# Shaping an antibody against ribosomal protein uL23

We start with an antibody Fv lying across the loops of large ribosomal subunit protein uL23, from the Bacteroidota/Chlorobiota group.

Target: MKTILKKPVITEKATAMNENGVYVFIVDKKATKAEIKTAVEKMYEDQGAKVAKVRTAIIFGKPKFRYLKTAITKGHTSTYKKAFVQLVEGSTIDIFDTEEA

Starting design: VH: EVQLQESGPSLVKPSQTLSLTCSVTGDSITSGTWSWIRKFPGNKLEYMGYIAYSGLTLYHPSLKSRISITRDTSKNQYYLQLNSVTTEDTATYYCARHPMDYWGQGTSVTVSS VL: DIVLTQSPATLSVTPGDSVSLSCRASQSLQRMLHWYQQKSHESPRLLIKYITNLMSGIPSRFSGSGSGTDFTLSINSVETEDFGMYFCQQTQNGLRTFGGGTKLEIK

All structures and outcomes here come from prediction rather than measurement, and real binding may differ. H: and L: mark the heavy and light chains, each numbered sequentially, and target residues have no prefix.

CDR-H2 runs along the target from Lys7 to Glu12, while residues from both chains surround Phe96. The light chain meets Asp46, Gln47 and Ser91 through Ile93, and forms salt bridges to Asp94 and Asp97. This is our first baseline, the best design so far, on which the next edits are made.

## Design 1

Once tryptophan in place of H:His98 and tyrosine in place of L:Met32 are introduced, the predicted interaction weakens.

The histidine rests against Phe96, and the methionine against Gln47 and Ile93. With the larger rings, the complex cannot be placed reliably, so crowding at either site is only a guess.

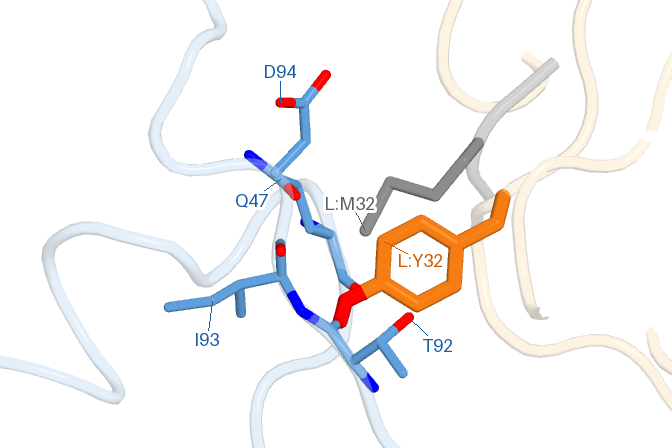
Tyrosine in place of L:Met32 near Gln47, Thr92, Ile93 and Asp94, with the old side chain gray, the new one orange and the target blue. In every panel, a dashed line is a polar contact in that particular model; the description keeps to bonds found in a majority of the models.

## Design 2

With glycine in place of L:Gln30 and leucine in place of L:Met32, binding is expected to increase relative to the baseline.

Glycine gives up the glutamine's hydrogen bonds to Gln47 and Thr92. Leucine, however, keeps the methionine's partners and adds Thr92 and Asp94, and L:Gln92 now touches Thr92 too. A branched side chain may fit more snugly here, though we cannot separate the edits. Both carry forward.

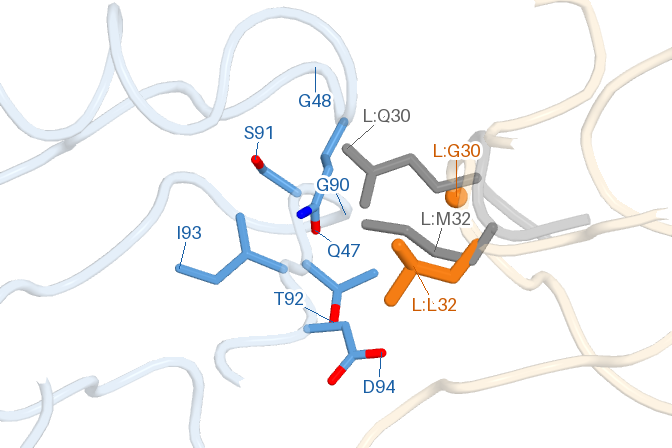
Leucine in place of L:Met32 and glycine in place of L:Gln30, with Gln47, Gly48 and Gly90 through Asp94.

## Design 3

Phenylalanine in place of both L:Leu29 and L:Leu32 gives a far weaker predicted binder than the baseline.

L:Leu29 only grazes Thr92, whereas L:Leu32 is well surrounded. Again we get no trustworthy arrangement, and again there is a ring at L:32, although either edit could be responsible.

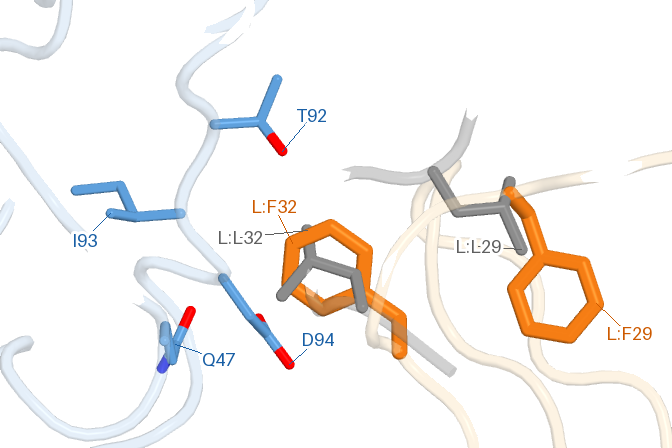
Phenylalanine in place of L:Leu29 and L:Leu32, near Gln47 and Thr92 through Asp94.

## Design 4

Adding phenylalanine in place of H:Ser54, glutamate in place of L:Leu29 and histidine in place of L:Leu32 should make binding weaker.

Phenylalanine touches Thr11 and Glu12 but cannot make the serine's hydrogen bond to the Ile10 backbone. Histidine bonds to Thr92 while letting go of Ile93 and Asp94, and glutamate finds no lasting partner. The antibody also shifts, so the cost is hard to assign.

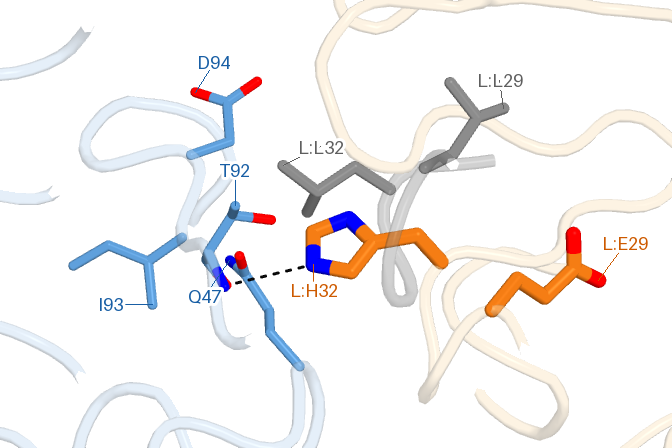
Histidine in place of L:Leu32 and glutamate in place of L:Leu29, near Gln47 and Thr92 through Asp94.

## Design 5

Carrying asparagine in place of L:Arg31 and lysine in place of L:Met55, the antibody is predicted to bind worse than the baseline.

Arginine donates a hydrogen bond to the Asp46 backbone. The shorter asparagine retains only the contact with Gln47. Neither residue at L:55 steadily touches the target, making that lost bond the likelier cause.

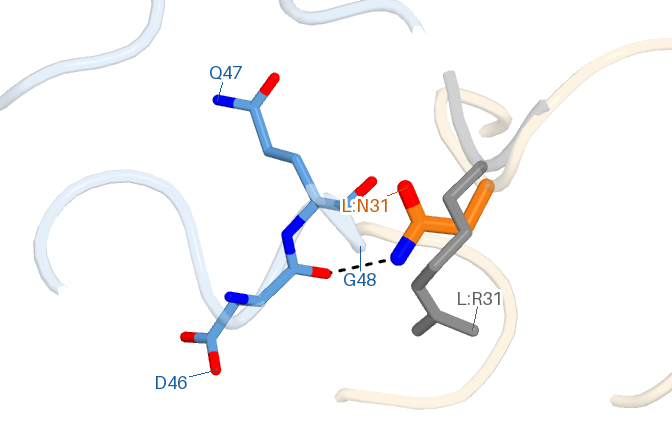
Asparagine in place of L:Arg31, beside Asp46, Gln47 and Gly48.

## Design 6

Valine in place of H:Ala52, isoleucine in place of H:Tyr53 and tyrosine in place of L:Lys49 leave a weaker binder in the prediction.

Valine makes only glancing contact. Isoleucine turns to Glu99, abandoning the tyrosine's hold on Ile10 and the Pro8 backbone. Removing the lysine removes its salt bridge to Asp97, and although L:Arg96 picks up that aspartate, the exchange apparently falls short.

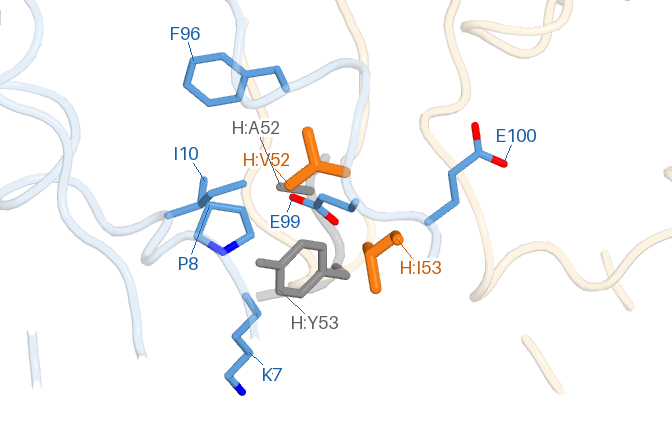
Isoleucine in place of H:Tyr53 and valine in place of H:Ala52, with Pro8, Ile10, Phe96 and Glu99.

## Design 7

Once serine in place of H:Thr33 and histidine in place of L:Arg31 go in, the modelled interaction weakens.

Serine, like threonine, just brushes Phe96. Histidine bonds to the backbone of Gln47 instead of Asp46 and touches Gly48. This hints that the arginine's particular reach or charge matters.

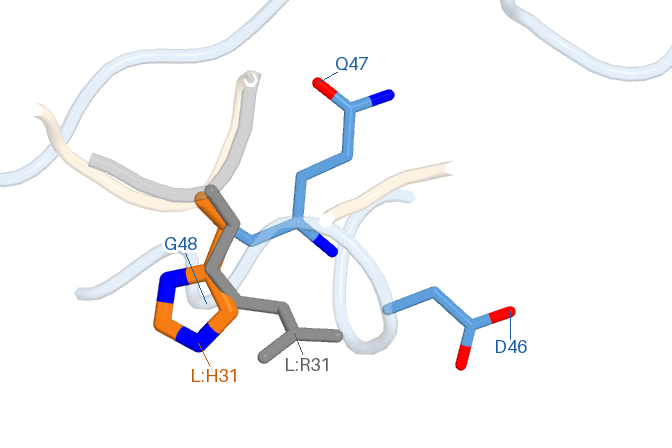
Histidine in place of L:Arg31, beside Asp46, Gln47 and Gly48.

## Design 8

With phenylalanine in place of H:Leu56 and glutamine in place of L:Gly30, binding is expected to stay about level with the baseline.

The ring covers Ile10, Thr11 and Glu12, as leucine does, and extends to Thr15. Glutamine bonds to the backbones of Gly48 and Thr92. These added contacts do not explain the flat result, and neither edit is kept from this design.

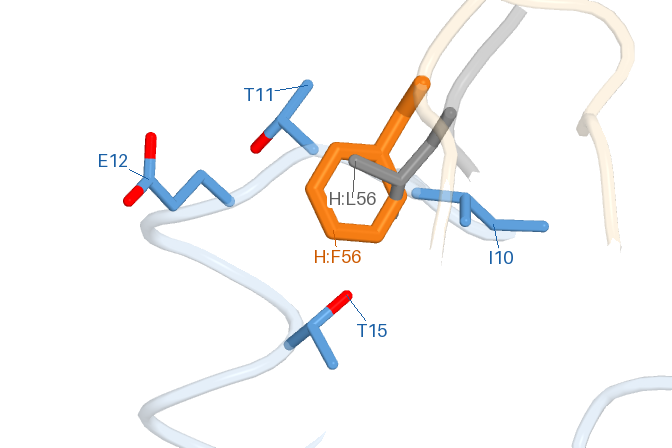
Phenylalanine in place of H:Leu56, over Ile10, Thr11, Glu12 and Thr15.

## Design 9

Isoleucine in place of H:Thr33, phenylalanine in place of H:Leu56 and glycine in place of H:Leu58 give a stronger predicted binder than the baseline.

Where threonine hardly reaches Phe96, isoleucine spans Ile10 and Phe96, plausibly joining them in one hydrophobic cluster. H:Ala52 also settles against Ile10. Phenylalanine keeps the leucine's partners, and H:58 remains without steady contact. No edit is isolated, and all three enter the baseline.

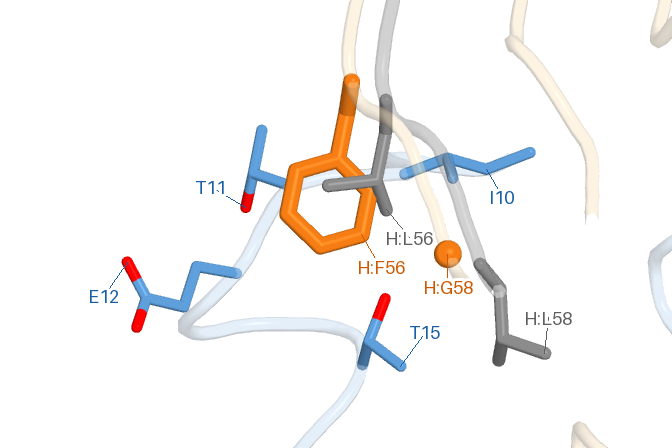
Phenylalanine in place of H:Leu56 and glycine in place of H:Leu58, with Ile10, Thr11, Glu12 and Thr15.

## Design 10

Adding glutamine in place of L:Gly30 should make binding tighter.

Glycine has no lasting contact here, while the glutamine's amide bonds to the backbones of Gly48 and Thr92, probably tying down both loops. This lone edit earns the credit and is kept. It brought no net gain as part of design 8, so its value may depend on the surrounding sequence.

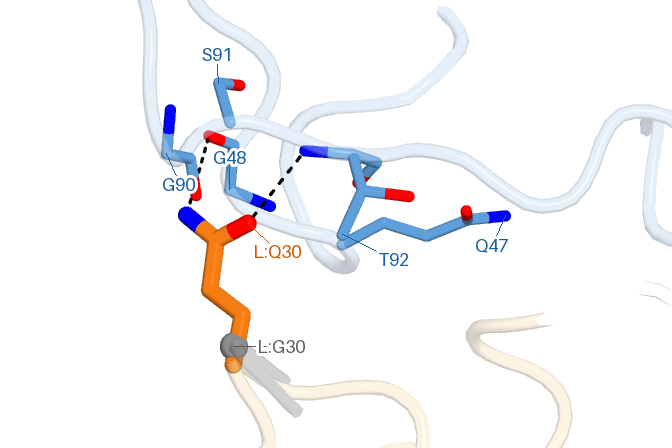
Glutamine in place of L:Gly30, with Gln47, Gly48 and Gly90 through Thr92.

## Design 11

Carrying tryptophan in place of L:Leu32, the antibody is predicted to bind far worse than the baseline.

Leucine nestles among Gln47, Thr92, Ile93 and Asp94, but tryptophan leaves the complex without a dependable placement. Taken with the earlier rings here, this isolated edit suggests a space too confined for aromatic side chains.

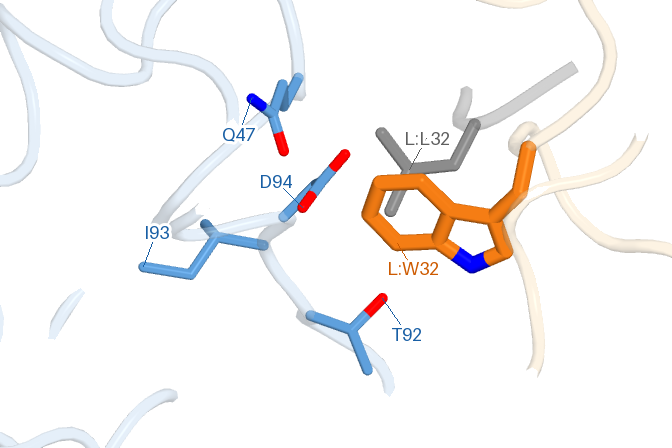
Tryptophan in place of L:Leu32, near Gln47 and Thr92 through Asp94.

## Design 12

Histidine in place of H:Phe56 and leucine in place of L:Asn53 leave a roughly equal binder in the prediction.

Histidine covers the same Ile10 to Glu12 stretch and adds a bond to the Glu12 backbone, so this surface seems to accept a polar ring. Both residues at L:53 merely skim Asp46. The baseline stands.

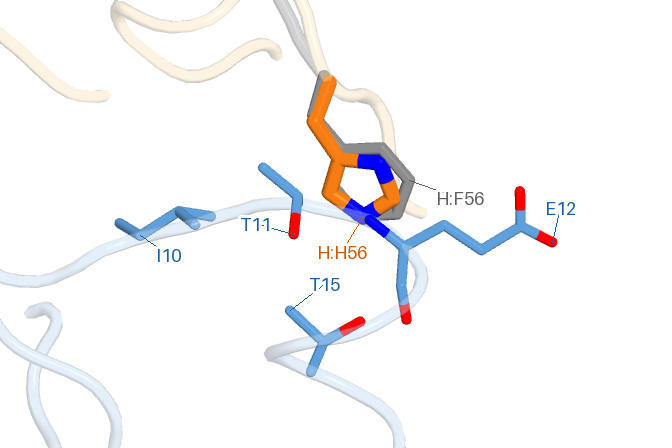
Histidine in place of H:Phe56, with Ile10, Thr11, Glu12 and Thr15.

## Design 13

Once arginine in place of H:Tyr50 and glycine in place of H:Ser54 are introduced, the predicted interaction weakens sharply.

Arginine still touches Phe96, but substitutes a charge for an aromatic neighbor. Glycine forfeits the bond to the Ile10 backbone. Nearby, L:Arg96 leaves Phe96 and gains a salt bridge to Asp97, which loses its bond from L:Tyr50. Either edit could be costly.

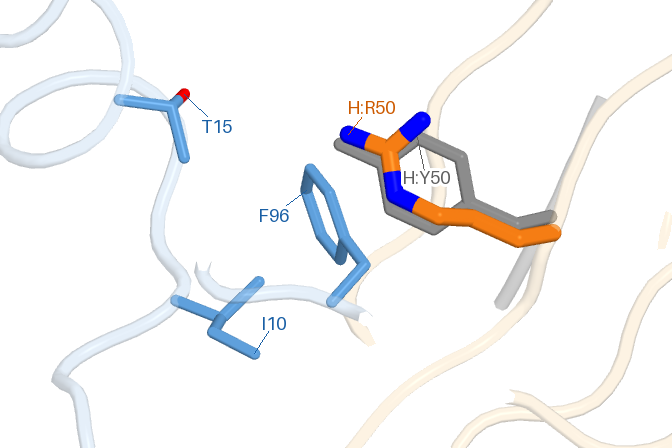
Arginine in place of H:Tyr50, near Ile10, Thr15 and Phe96.

## Design 14

With tryptophan in place of H:Tyr53, leucine in place of H:His98 and valine in place of H:Pro99, binding is expected to fall far below the baseline.

Tryptophan touches Pro8 and Ile10 but loses Lys7 and the bond to the Pro8 backbone. The CDR-H3 replacements keep their partners, Phe96 and Asp97, while L:Arg96 loses Phe96. Removing proline might also loosen the loop, since the contacts alone hardly explain so large a drop.

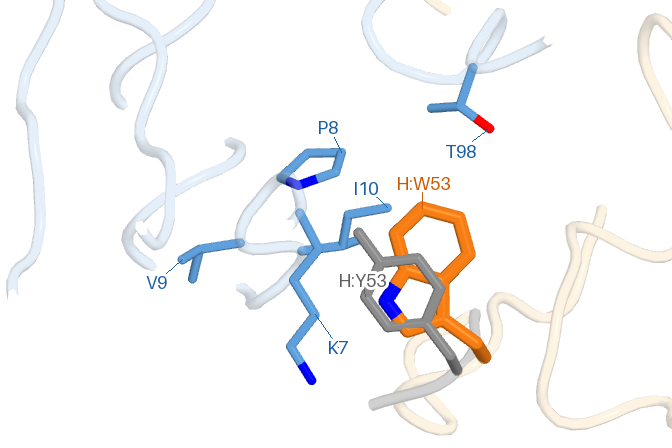
Tryptophan in place of H:Tyr53, beside Lys7 through Ile10.

## Design 15

Arginine in place of H:Tyr53 and lysine in place of L:Arg31 give a weaker predicted binder than the baseline.

The new arginine trades Lys7, Pro8 and Ile10 for a salt bridge to Glu100. Lysine preserves the charge at L:31 but misses the Asp46 backbone, as asparagine and histidine did, suggesting that charge alone is insufficient.

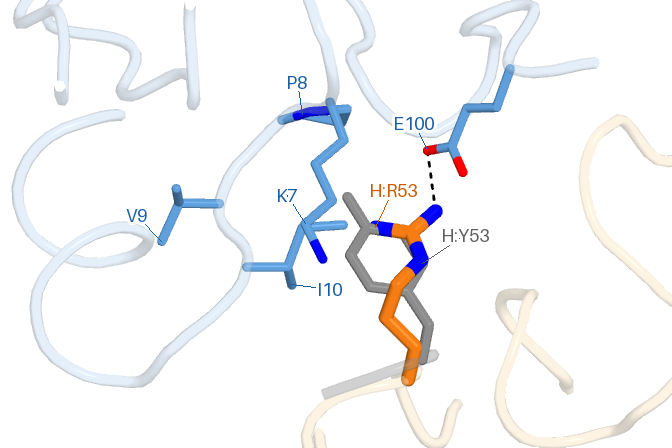
Arginine in place of H:Tyr53, with Lys7 through Ile10 and Glu100.

## Design 16

Adding isoleucine in place of H:Phe56 and tyrosine in place of H:His98 should make binding much weaker.

Isoleucine fails to reach Glu12. Tyrosine keeps Phe96 and gains a hydrogen bond to Asp94, yet H:Ile33 loses Ile10. The new bond may come at the expense of the hydrophobic cluster.

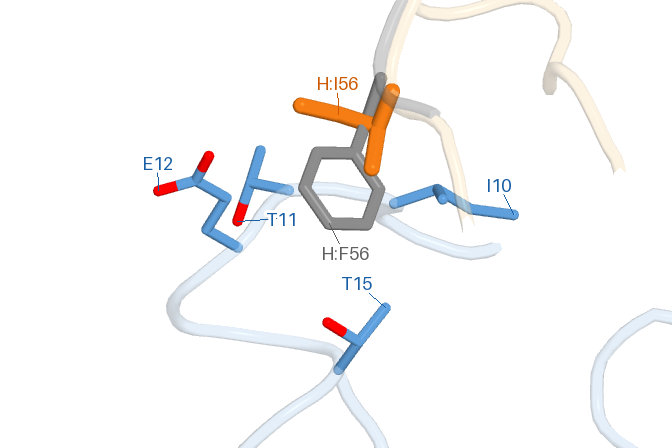
Isoleucine in place of H:Phe56, with Ile10, Thr11, Glu12 and Thr15.

## Design 17

Carrying leucine in place of H:Ala52, the antibody is predicted to bind far worse than the baseline.

Alanine sits against Ile10, and leucine reaches Phe96 as well. But H:Ile33 loses Ile10, and H:Ser54 loses its bond to that residue's backbone. The extra bulk seems to wedge its neighbors away.

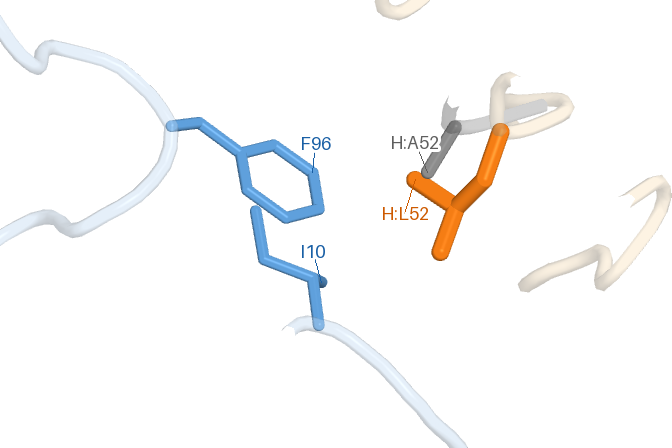
Leucine in place of H:Ala52, with Ile10 and Phe96.

## What this target wants

The best overall is design 10, with a confidently modelled interface and far better predicted binding than the start. It carries H:Ile33, H:Phe56, H:Gly58 and L:Leu32, with the original L:Gln30 restored.

Final design: VH: EVQLQESGPSLVKPSQTLSLTCSVTGDSITSGIWSWIRKFPGNKLEYMGYIAYSGFTGYHPSLKSRISITRDTSKNQYYLQLNSVTTEDTATYYCARHPMDYWGQGTSVTVSS VL: DIVLTQSPATLSVTPGDSVSLSCRASQSLQRLLHWYQQKSHESPRLLIKYITNLMSGIPSRFSGSGSGTDFTLSINSVETEDFGMYFCQQTQNGLRTFGGGTKLEIK

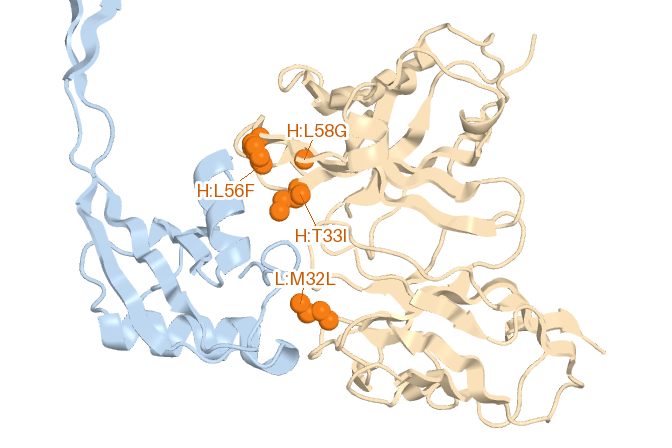
The final complex, with the target pale blue, the antibody pale orange and side chains that differ from the start as orange spheres.

The predictions favor close packing around Ile10 and Phe96, using aliphatic H:Ile33, small H:Ala52 and the rings of H:Tyr50 and H:His98. H:56 appears more flexible, with leucine, phenylalanine and histidine all covering Ile10 through Glu12. On the light chain, they favor leucine at L:32.

Around that packing, they favor side chains that bond to the target's backbone: H:Tyr53 to Pro8, H:Ser54 to Ile10, L:Gln30 to Gly48 and Thr92, and L:Arg31 to Asp46. Positive L:Lys49 and L:Arg96 pair with Asp97 and Asp94, while L:Tyr50 bonds to Gln47 and Asp97.

The clearest things to avoid are bulk at H:52 and large rings at L:32. Replacing H:Tyr53, H:Ser54, H:His98 or L:Arg31 also looks unfavorable, though each was changed only alongside other edits. In these predictions, a new contact is seldom worth displacing one that already fits.